A phenylalanine on a loop, next to a run of strands bearing more aromatic side chains, marks this site on a DUF402 domain-containing protein from Eubacteriales. The binder is a helical miniprotein of 82 residues. All structures and outcomes here are computed rather than measured, so real binding may differ.

Target sequence: MPRIFRIRYLPFETIDLSSDTLLFRDSNYLITEWIPIRPRNDITNGISCVFLNEGWKISVMMDRIRNRHYWYCDVVDIVYDKTKDAYYLYDLLTDIKITENKVEIMDLDELAQAYEEQLITKEQILKSLKRTDKLLRLIYKKNVPEYVNEIIRKLTGREC

Starting binder, the first running best: GLLEKFYEEFKKKLGELLTPEEYAEFEKEIDEFLKSKAESFGGDEEDILKRVVRYIAAYSARNPIFLAHFEEINDFFQKALQ

The two are predicted to dock like this:
């Protein structure tokens, strides 16, 4: 089981994802399943598919009690430490929520604030913008939830 | 004050973890920040401290020197930011 850490900048927080279960990894994907660390009324569990080369973490947020779900996309900078077998996922502050009815881009104001406060570098804000743009173009072009769900099913046997 | 206390504790922690060369490089970075930016932060002492701690934490999280000590440094910041 690799070590997986998520680093957030606003507020600053490091999250050790040791409770996650590894479902699959190769040079392109890191796929995990998880239960929320903090109890929630709207989500019982989830599956995250990290696109290691694109810098996207695309997750299905599931409510097994009400039989519903939505998709949540994080743009990330990824550092892999081979010696420790550890992934450091730096949250680049832009998030996209996908439901049946809409696509919402969130937290662009926080991206600007993080740069103004020098919490992220010029390279990180440019990377955030470029990776967000590429992800939005993919979302505009195809049904990303179905696309990612098929990747998860093919590689792990899980379904949302 | 609170900022000076935090800075002394952080430098002590880094002195335990880093080589003298690594420590000197980090100390220079932080001194440059304090000279150029921290004094311009608005708000009361607690708000200024939170901003400084966030900056130092963000710098540490992305610096390769500190990734070798990620868990120890992370524990320090979690306590400082509580």
């Amino acid at each position: 089981m690799p070590r997986i850490f998520r680093i957030r900048y606003l507020p600053f927080e490091t999250i050790d994802l040791s409770s996650d279960t590894l479902l699959f990894r190769d040079s392109n994907y890191l796929i995990t399943e998880w239960i929320p660390i903090r109890p929630r009324n709207d989500i019982t569990n989830g599956i995250s598919c990290v696109f290691l080369n694109e810098g996207w973490k695309i997750s299905v947020m599931m409510d097994r009690i009400r039989n519903r779900h939505y998709w949540y996309c994080d743009v990330v900078d990824i550092v892999y430490d081979k010696t420790k077998d550890a992934y450091y996922l730096y949250d680049l502050l832009t998030d996209i929520k996908i439901t049946e009815n809409k696509v919402e881009i969130m937290d662009l104001d926080e991206l600007a604030q993080a740069y103004e406060e020098q919490l992220i570098t010029k390279e990180q804000i440019l990377k955030s913008l470029k990776r967000t743009d590429k992800l939005l173009r993919l979302i505009y072009k195809k049904n990303v939830p179905e696309y990612v769900n098929e990747i998860i099913r093919k590689l792990t046997g899980r379904e949302c | 004050g609170l900022l000076e206390k935090f800075y002394e504790e952080f430098k002590k922690k880094l002195g335990e973890l880093l080589t003298p060369e690594e420590y000197a490089e980090f100390e220079k970075e932080i001194d440059e920040f304090l000279k150029s930016k921290a004094e311009s932060f608005g708000g009361d002492e607690e708000d200024i401290l939170k901003r400084v701690v966030r900056y130092i934490a963000a710098y540490s999280a992305r610096n390769p020197i500190f990734l070798a000590h990620f868990e120890e440094i992370n524990d320090f910041f979690q306590k400082a930011l509580q």

Is there any binding penalty from F33->S/F77->L? Binder F33 has no steady target contact, and F77 only grazes that loop phenylalanine, target F12. None is predicted, and no bonus either, so the start remains the running best. Binder L77 and V53 now rest against F12, but A61 leaves it and two hydrogen bonds disappear, so gains and losses may cancel.

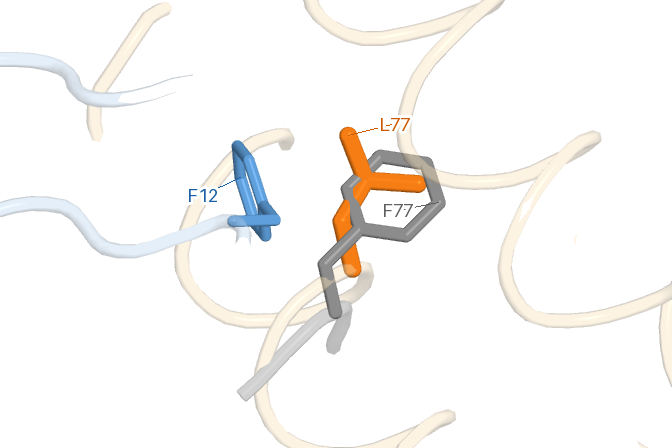
F77->L beside target F12, with the old side chain gray, the new one orange and the target blue. Only one of the repeated predictions is pictured each time, with dashes for its possible hydrogen bonds; the text goes by what most predictions agree on, which may be fewer bonds.

What happens to binding with A58->V/F70->R/E71->D? Binder A58 touches target Y9 and L119, F70 nestles among target F5, I7, T14 and Y88, and E71 forms a salt bridge with target R3. Predicted binding falls sharply, and no reliable pose emerges. Putting a charge in F70's largely nonpolar niche is a plausible cause, though the other mutations may contribute.

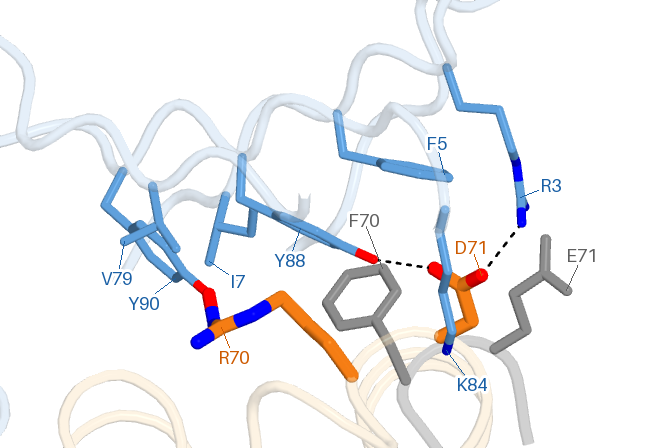
F70->R/E71->D with target R3, F5, I7 and Y88.

Before R54->W/R62->L/F70->Y/N74->G goes on an order sheet, does it hurt binding? Binder R54 grazes target L119, R62 hydrogen-bonds to that residue's backbone, F70 fills its niche, and N74 hydrogen-bonds to target T14. Yes, predicted binding suffers badly. The pose is uncertain, but leucine and glycine cannot make side-chain hydrogen bonds, and tyrosine's hydroxyl may fit the niche poorly.

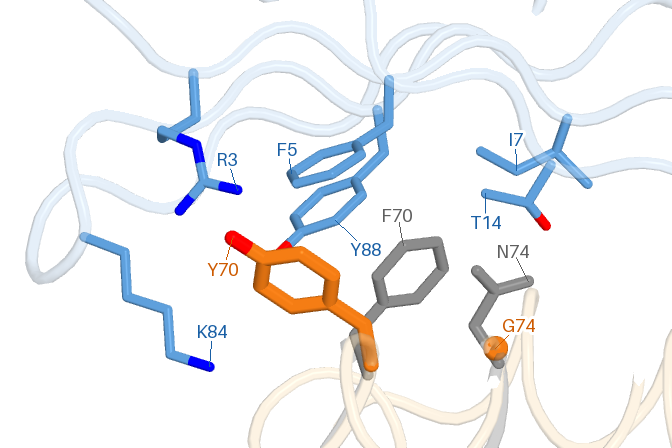
F70->Y/N74->G laid onto the earlier pose, near target F5, I7, T14 and Y88.

Does A58->M/E71->R carry a penalty? Binder A58, on helix 3, lies against target Y9 and L119, while E71 pairs with target R3. Yes, a large one is predicted, with no dependable placement of the binder. Arginine would face another positive charge, and methionine may need more room than alanine leaves.

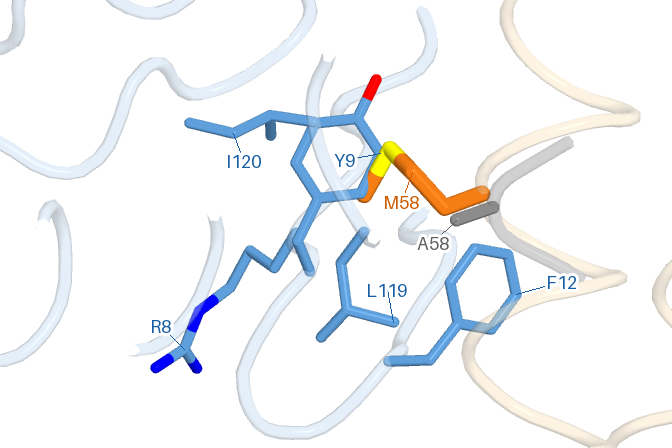
A58->M laid onto the earlier pose, near target Y9, F12 and L119.

How does binding respond to A58->I/F70->I? Both binder positions make largely nonpolar contacts, A58 with target Y9 and L119, and F70 in its niche on the strands. It is predicted to go down, and the pose is unresolved. Both replacements are hydrophobic, which suggests that shape matters too: branched isoleucine mimics neither a methyl group nor a flat ring.

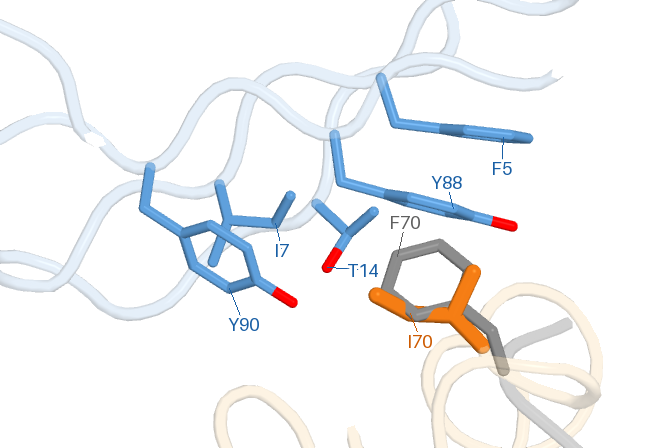
F70->I among target F5, I7, T14, Y88 and Y90.

Would ordering K13->R/F33->S mean giving up some binding? Neither binder K13 on helix 1 nor F33 on helix 2 touches the target steadily. No, the pair is predicted to help, and it joins the running best. The new residues make no steady contact either, while binder K37 loses target Q118 and L67 loses its backbone hydrogen bond to target K84. The contacts do not explain the gain.

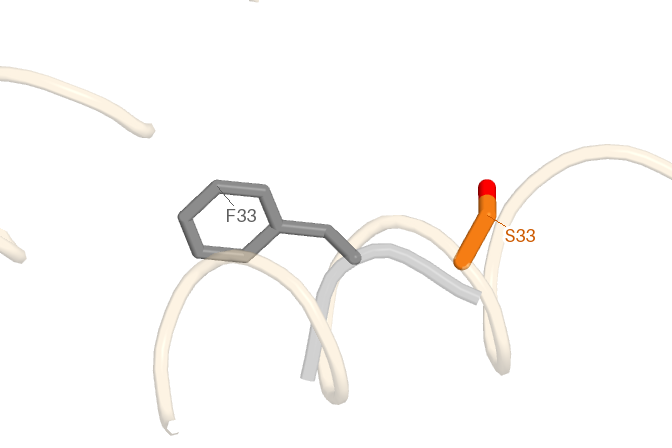
F33->S with the old binder laid onto the new pose and no target residue near enough to draw.

Any binding penalty from A58->G/L67->A/F77->L? In the running best, A58 touches target Y9, F12 and L119, L67 leans on target Y88, and F77 has no steady partner. None: a large bonus is predicted, and all three mutations are carried forward.

The pose shifts. Binder G58 only brushes target Y9 and Y90, the A67 backbone hydrogen-bonds to target K84, and L77 meets target F12. Binder F41 and R51 replace Y55 against target Q118, and R51 bonds to the backbone of target E117, although A61 loses target F12 and R62 its bond to target L119. Smaller side chains may let the helices settle differently, but no single mutation can take the credit.

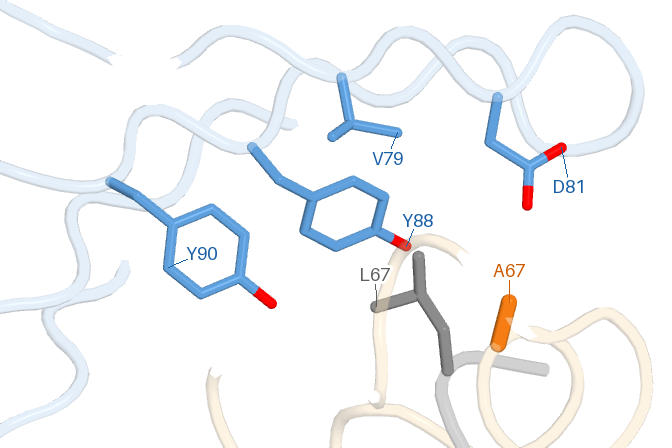
L67->A near target V79, D81, Y88 and Y90.

What happens to binding in the I56->M/A67->L variant? Binder I56 has no steady target contact, and A67 bonds through its backbone to target K84. It is expected to drop steeply, and no trustworthy pose remains. The restored leucine may be too bulky for the shifted arrangement, or methionine may disturb the binder's own packing.

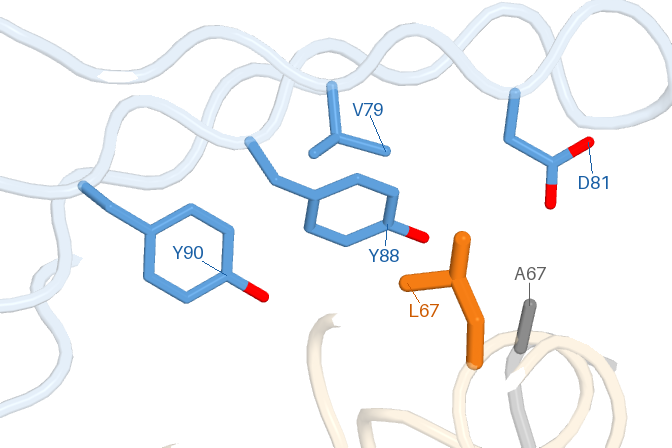
A67->L near target V79, D81, Y88 and Y90.

Before R51->E/N74->L/L77->F is ordered, does it hurt binding? Binder R51 contacts target E117 and Q118, N74 hydrogen-bonds to target T14, and L77 rests on target F12. Yes, modelled binding suffers greatly. With the pose in doubt, one inference is that polar links fail: glutamate cannot donate arginine's hydrogen bond and may repel E117, while leucine offers T14 no polar partner.

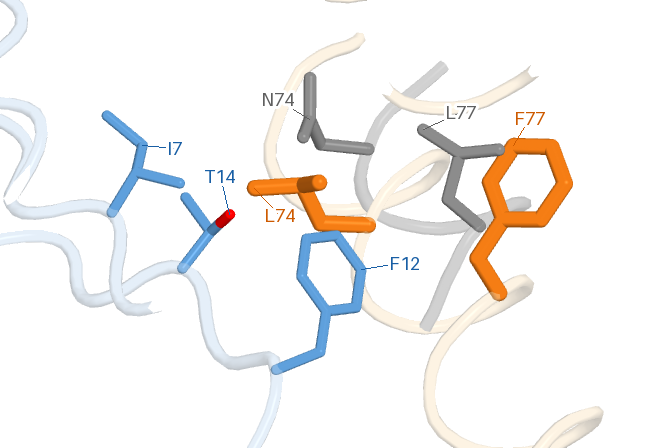
N74->L/L77->F laid onto the earlier pose, beside target I7, F12 and T14.

Is there a cost to A57->V/G58->V/H69->G/E71->K? Binder A57 contacts target F12 and Y90, G58 skims target Y9 and Y90, H69 grazes target K84, and E71 pairs with target R3. Yes, a heavy one is predicted, and the binder finds no clear placement. Two valines may crowd the face of helix 3, and lysine would turn attraction to R3 into repulsion.

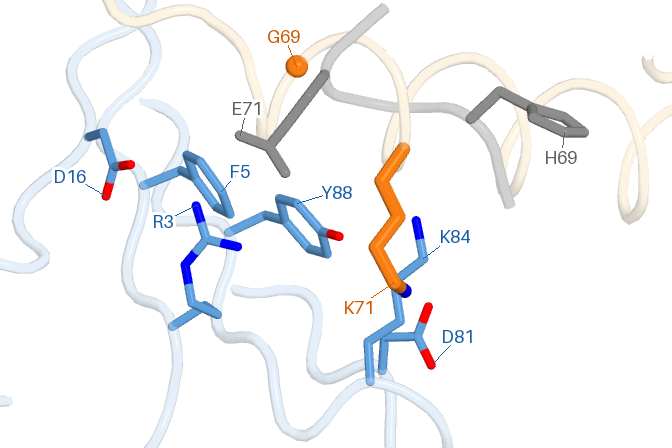
E71->K/H69->G laid onto the earlier pose, near target R3, F5, D16 and K84.

Where does binding go with S40->R/G58->V/N74->R? Binder S40 lightly touches target Q118, G58 lies by target Y9 and Y90, and N74 bonds to target T14. It goes far down in the prediction, leaving the pose unsettled. Every round that enlarges residue 58 has lost so far, which suggests crowding, though either arginine could also be responsible.

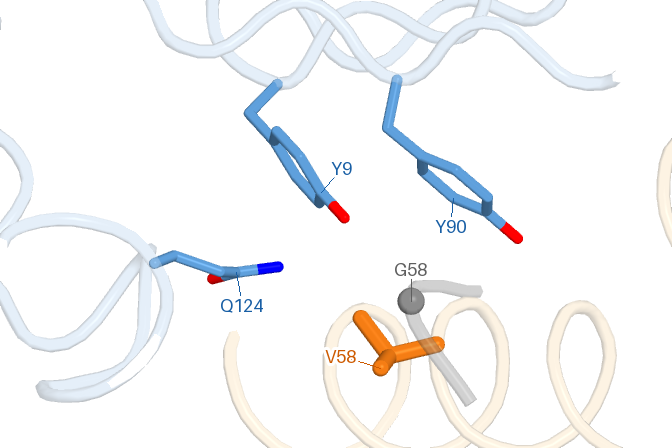
G58->V laid onto the earlier pose, near target Y9, Y90 and Q124.

If K50->A/H69->F/F70->Y is up for ordering, does it hurt binding? Binder K50 and H69 make only glancing contact with target L119 and K84 respectively, whereas F70 sits among target F5, I7, T14 and Y88. Yes, computed binding is much poorer, with no credible pose. Tyrosine at 70 again accompanies a loss, perhaps because burying its hydroxyl is costly, but neither round isolates it.

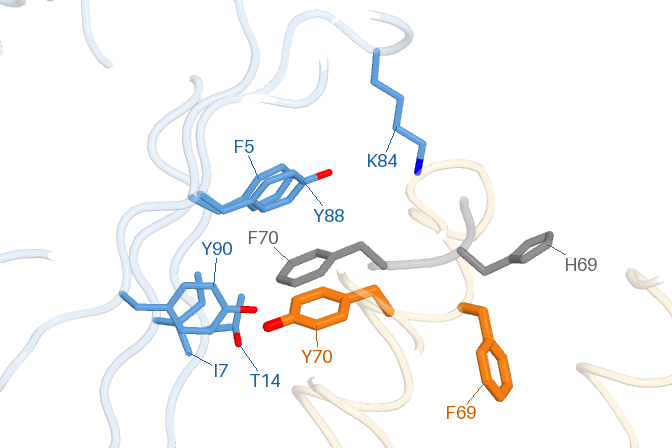
F70->Y/H69->F laid onto the earlier pose, with target F5, I7, T14, K84 and Y88.

Any penalty from V53->I/G58->L? Binder V53 lies against target F12, and G58 just reaches target Y9 and Y90. Yes, a severe one is predicted, and the new contacts cannot be read reliably. Both mutations add bulk to helix 3, which may hold it away from the target's aromatic rings.

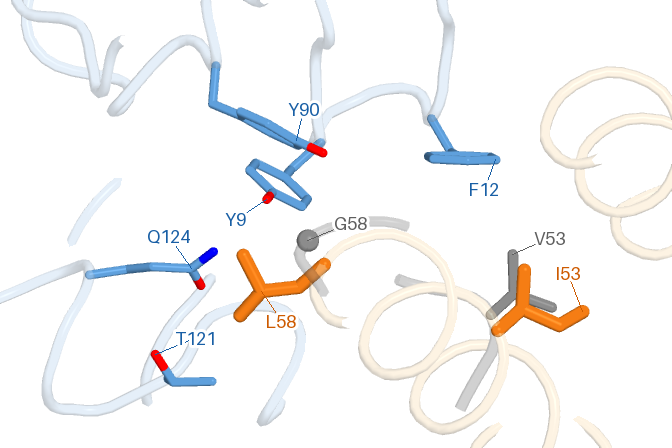
G58->L/V53->I laid onto the earlier pose, near target Y9, F12 and Y90.

What becomes of binding with T19->S/R51->K/A57->V/E71->K? Binder T19 has no steady target contact, R51 meets target E117 and Q118, A57 meets target F12 and Y90, and E71 meets target R3 and F5. It is predicted to fall a long way, without a convincing pose. A57->V/E71->K also appears in an earlier losing round, so crowding and charge reversal are again suspects, and lysine may not reproduce R51's hydrogen bond.

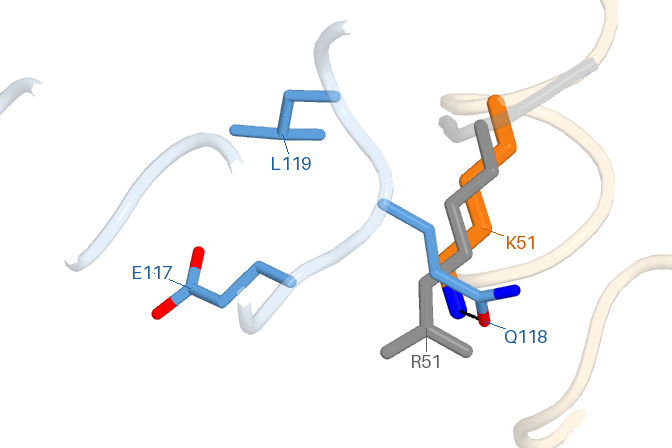
R51->K beside target E117, Q118 and L119.

Before V52->L/E72->V/N74->Q/Q78->E goes on the order sheet, does it hurt binding? Binder V52 and E72 lack steady target contacts, N74 bonds to target T14, and Q78 touches target F12. No, it is predicted to help, and this variant becomes the running best.

Binder Q74 keeps the hydrogen bond and also presses against T14. E78 touches target F12 and E13 and hydrogen-bonds to both the backbone and side chain of T14. A fuller polar network along this strand probably helps, although L52 and V72, still without steady contacts, could act indirectly.

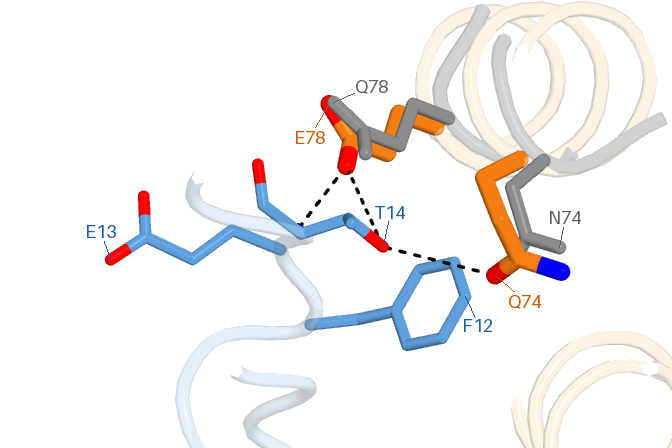
Q78->E/N74->Q with target F12, E13 and T14.

Does R62->H/E71->D/Q74->L/E78->Q bring a penalty? Binder R62 and E71 form salt bridges with target D77 and R3 respectively, while Q74 and E78 bond to target T14. Yes, the predicted penalty is large and the pose doubtful. Histidine is mostly neutral, aspartate has less reach, and leucine has no polar group, so several links may weaken together.

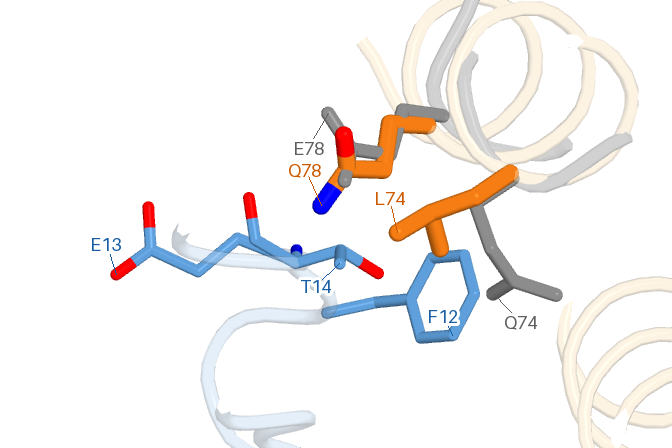
E78->Q/Q74->L laid onto the earlier pose, with target F12, E13 and T14.

The best design overall carries K13->R/F33->S/V52->L/A58->G/L67->A/E72->V/N74->Q/F77->L/Q78->E. It is predicted to bind far better than the start, with a confidently modelled interface.

Its sequence: GLLEKFYEEFKKRLGELLTPEEYAEFEKEIDESLKSKAESFGGDEEDILKRLVRYIAGYSARNPIFAAHFEVIQDFLEKALQ

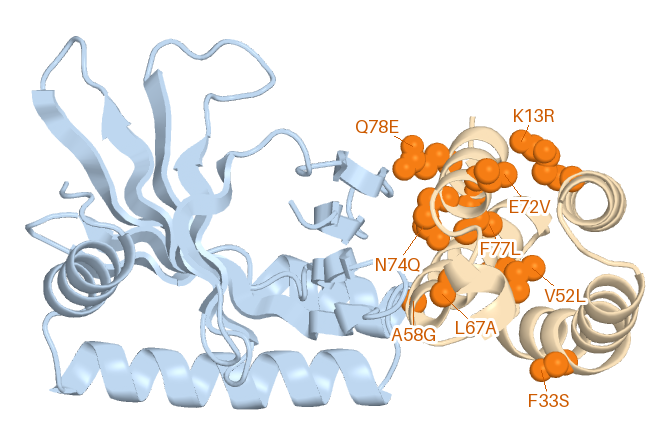
The whole final complex, with the target pale blue, the binder pale orange and side chains that differ from the start as orange spheres.

What does this target want from a binder? The predictions favor aliphatic side chains around target F12, supplied by binder V53, A57, L77 and L81, and a phenylalanine at binder position 70 against target F5, I7, T14 and Y88. They also favor small residues where the binder approaches closely: alanine at 57, 61 and 67, and glycine at 58.

Around that core, the favored design pairs binder E71 with target R3 and binder R62 with target D77. Its R51 and R54 reach the backbones of target E117 and Y9, while its Q74 and E78 hydrogen-bond to target T14. The predictions argue against added bulk at binder 57 or 58, replacing F70, shortening E71 or reversing its charge, and glycine, leucine or arginine at 74. Since every round combines mutations, these preferences are inferred from patterns across variants.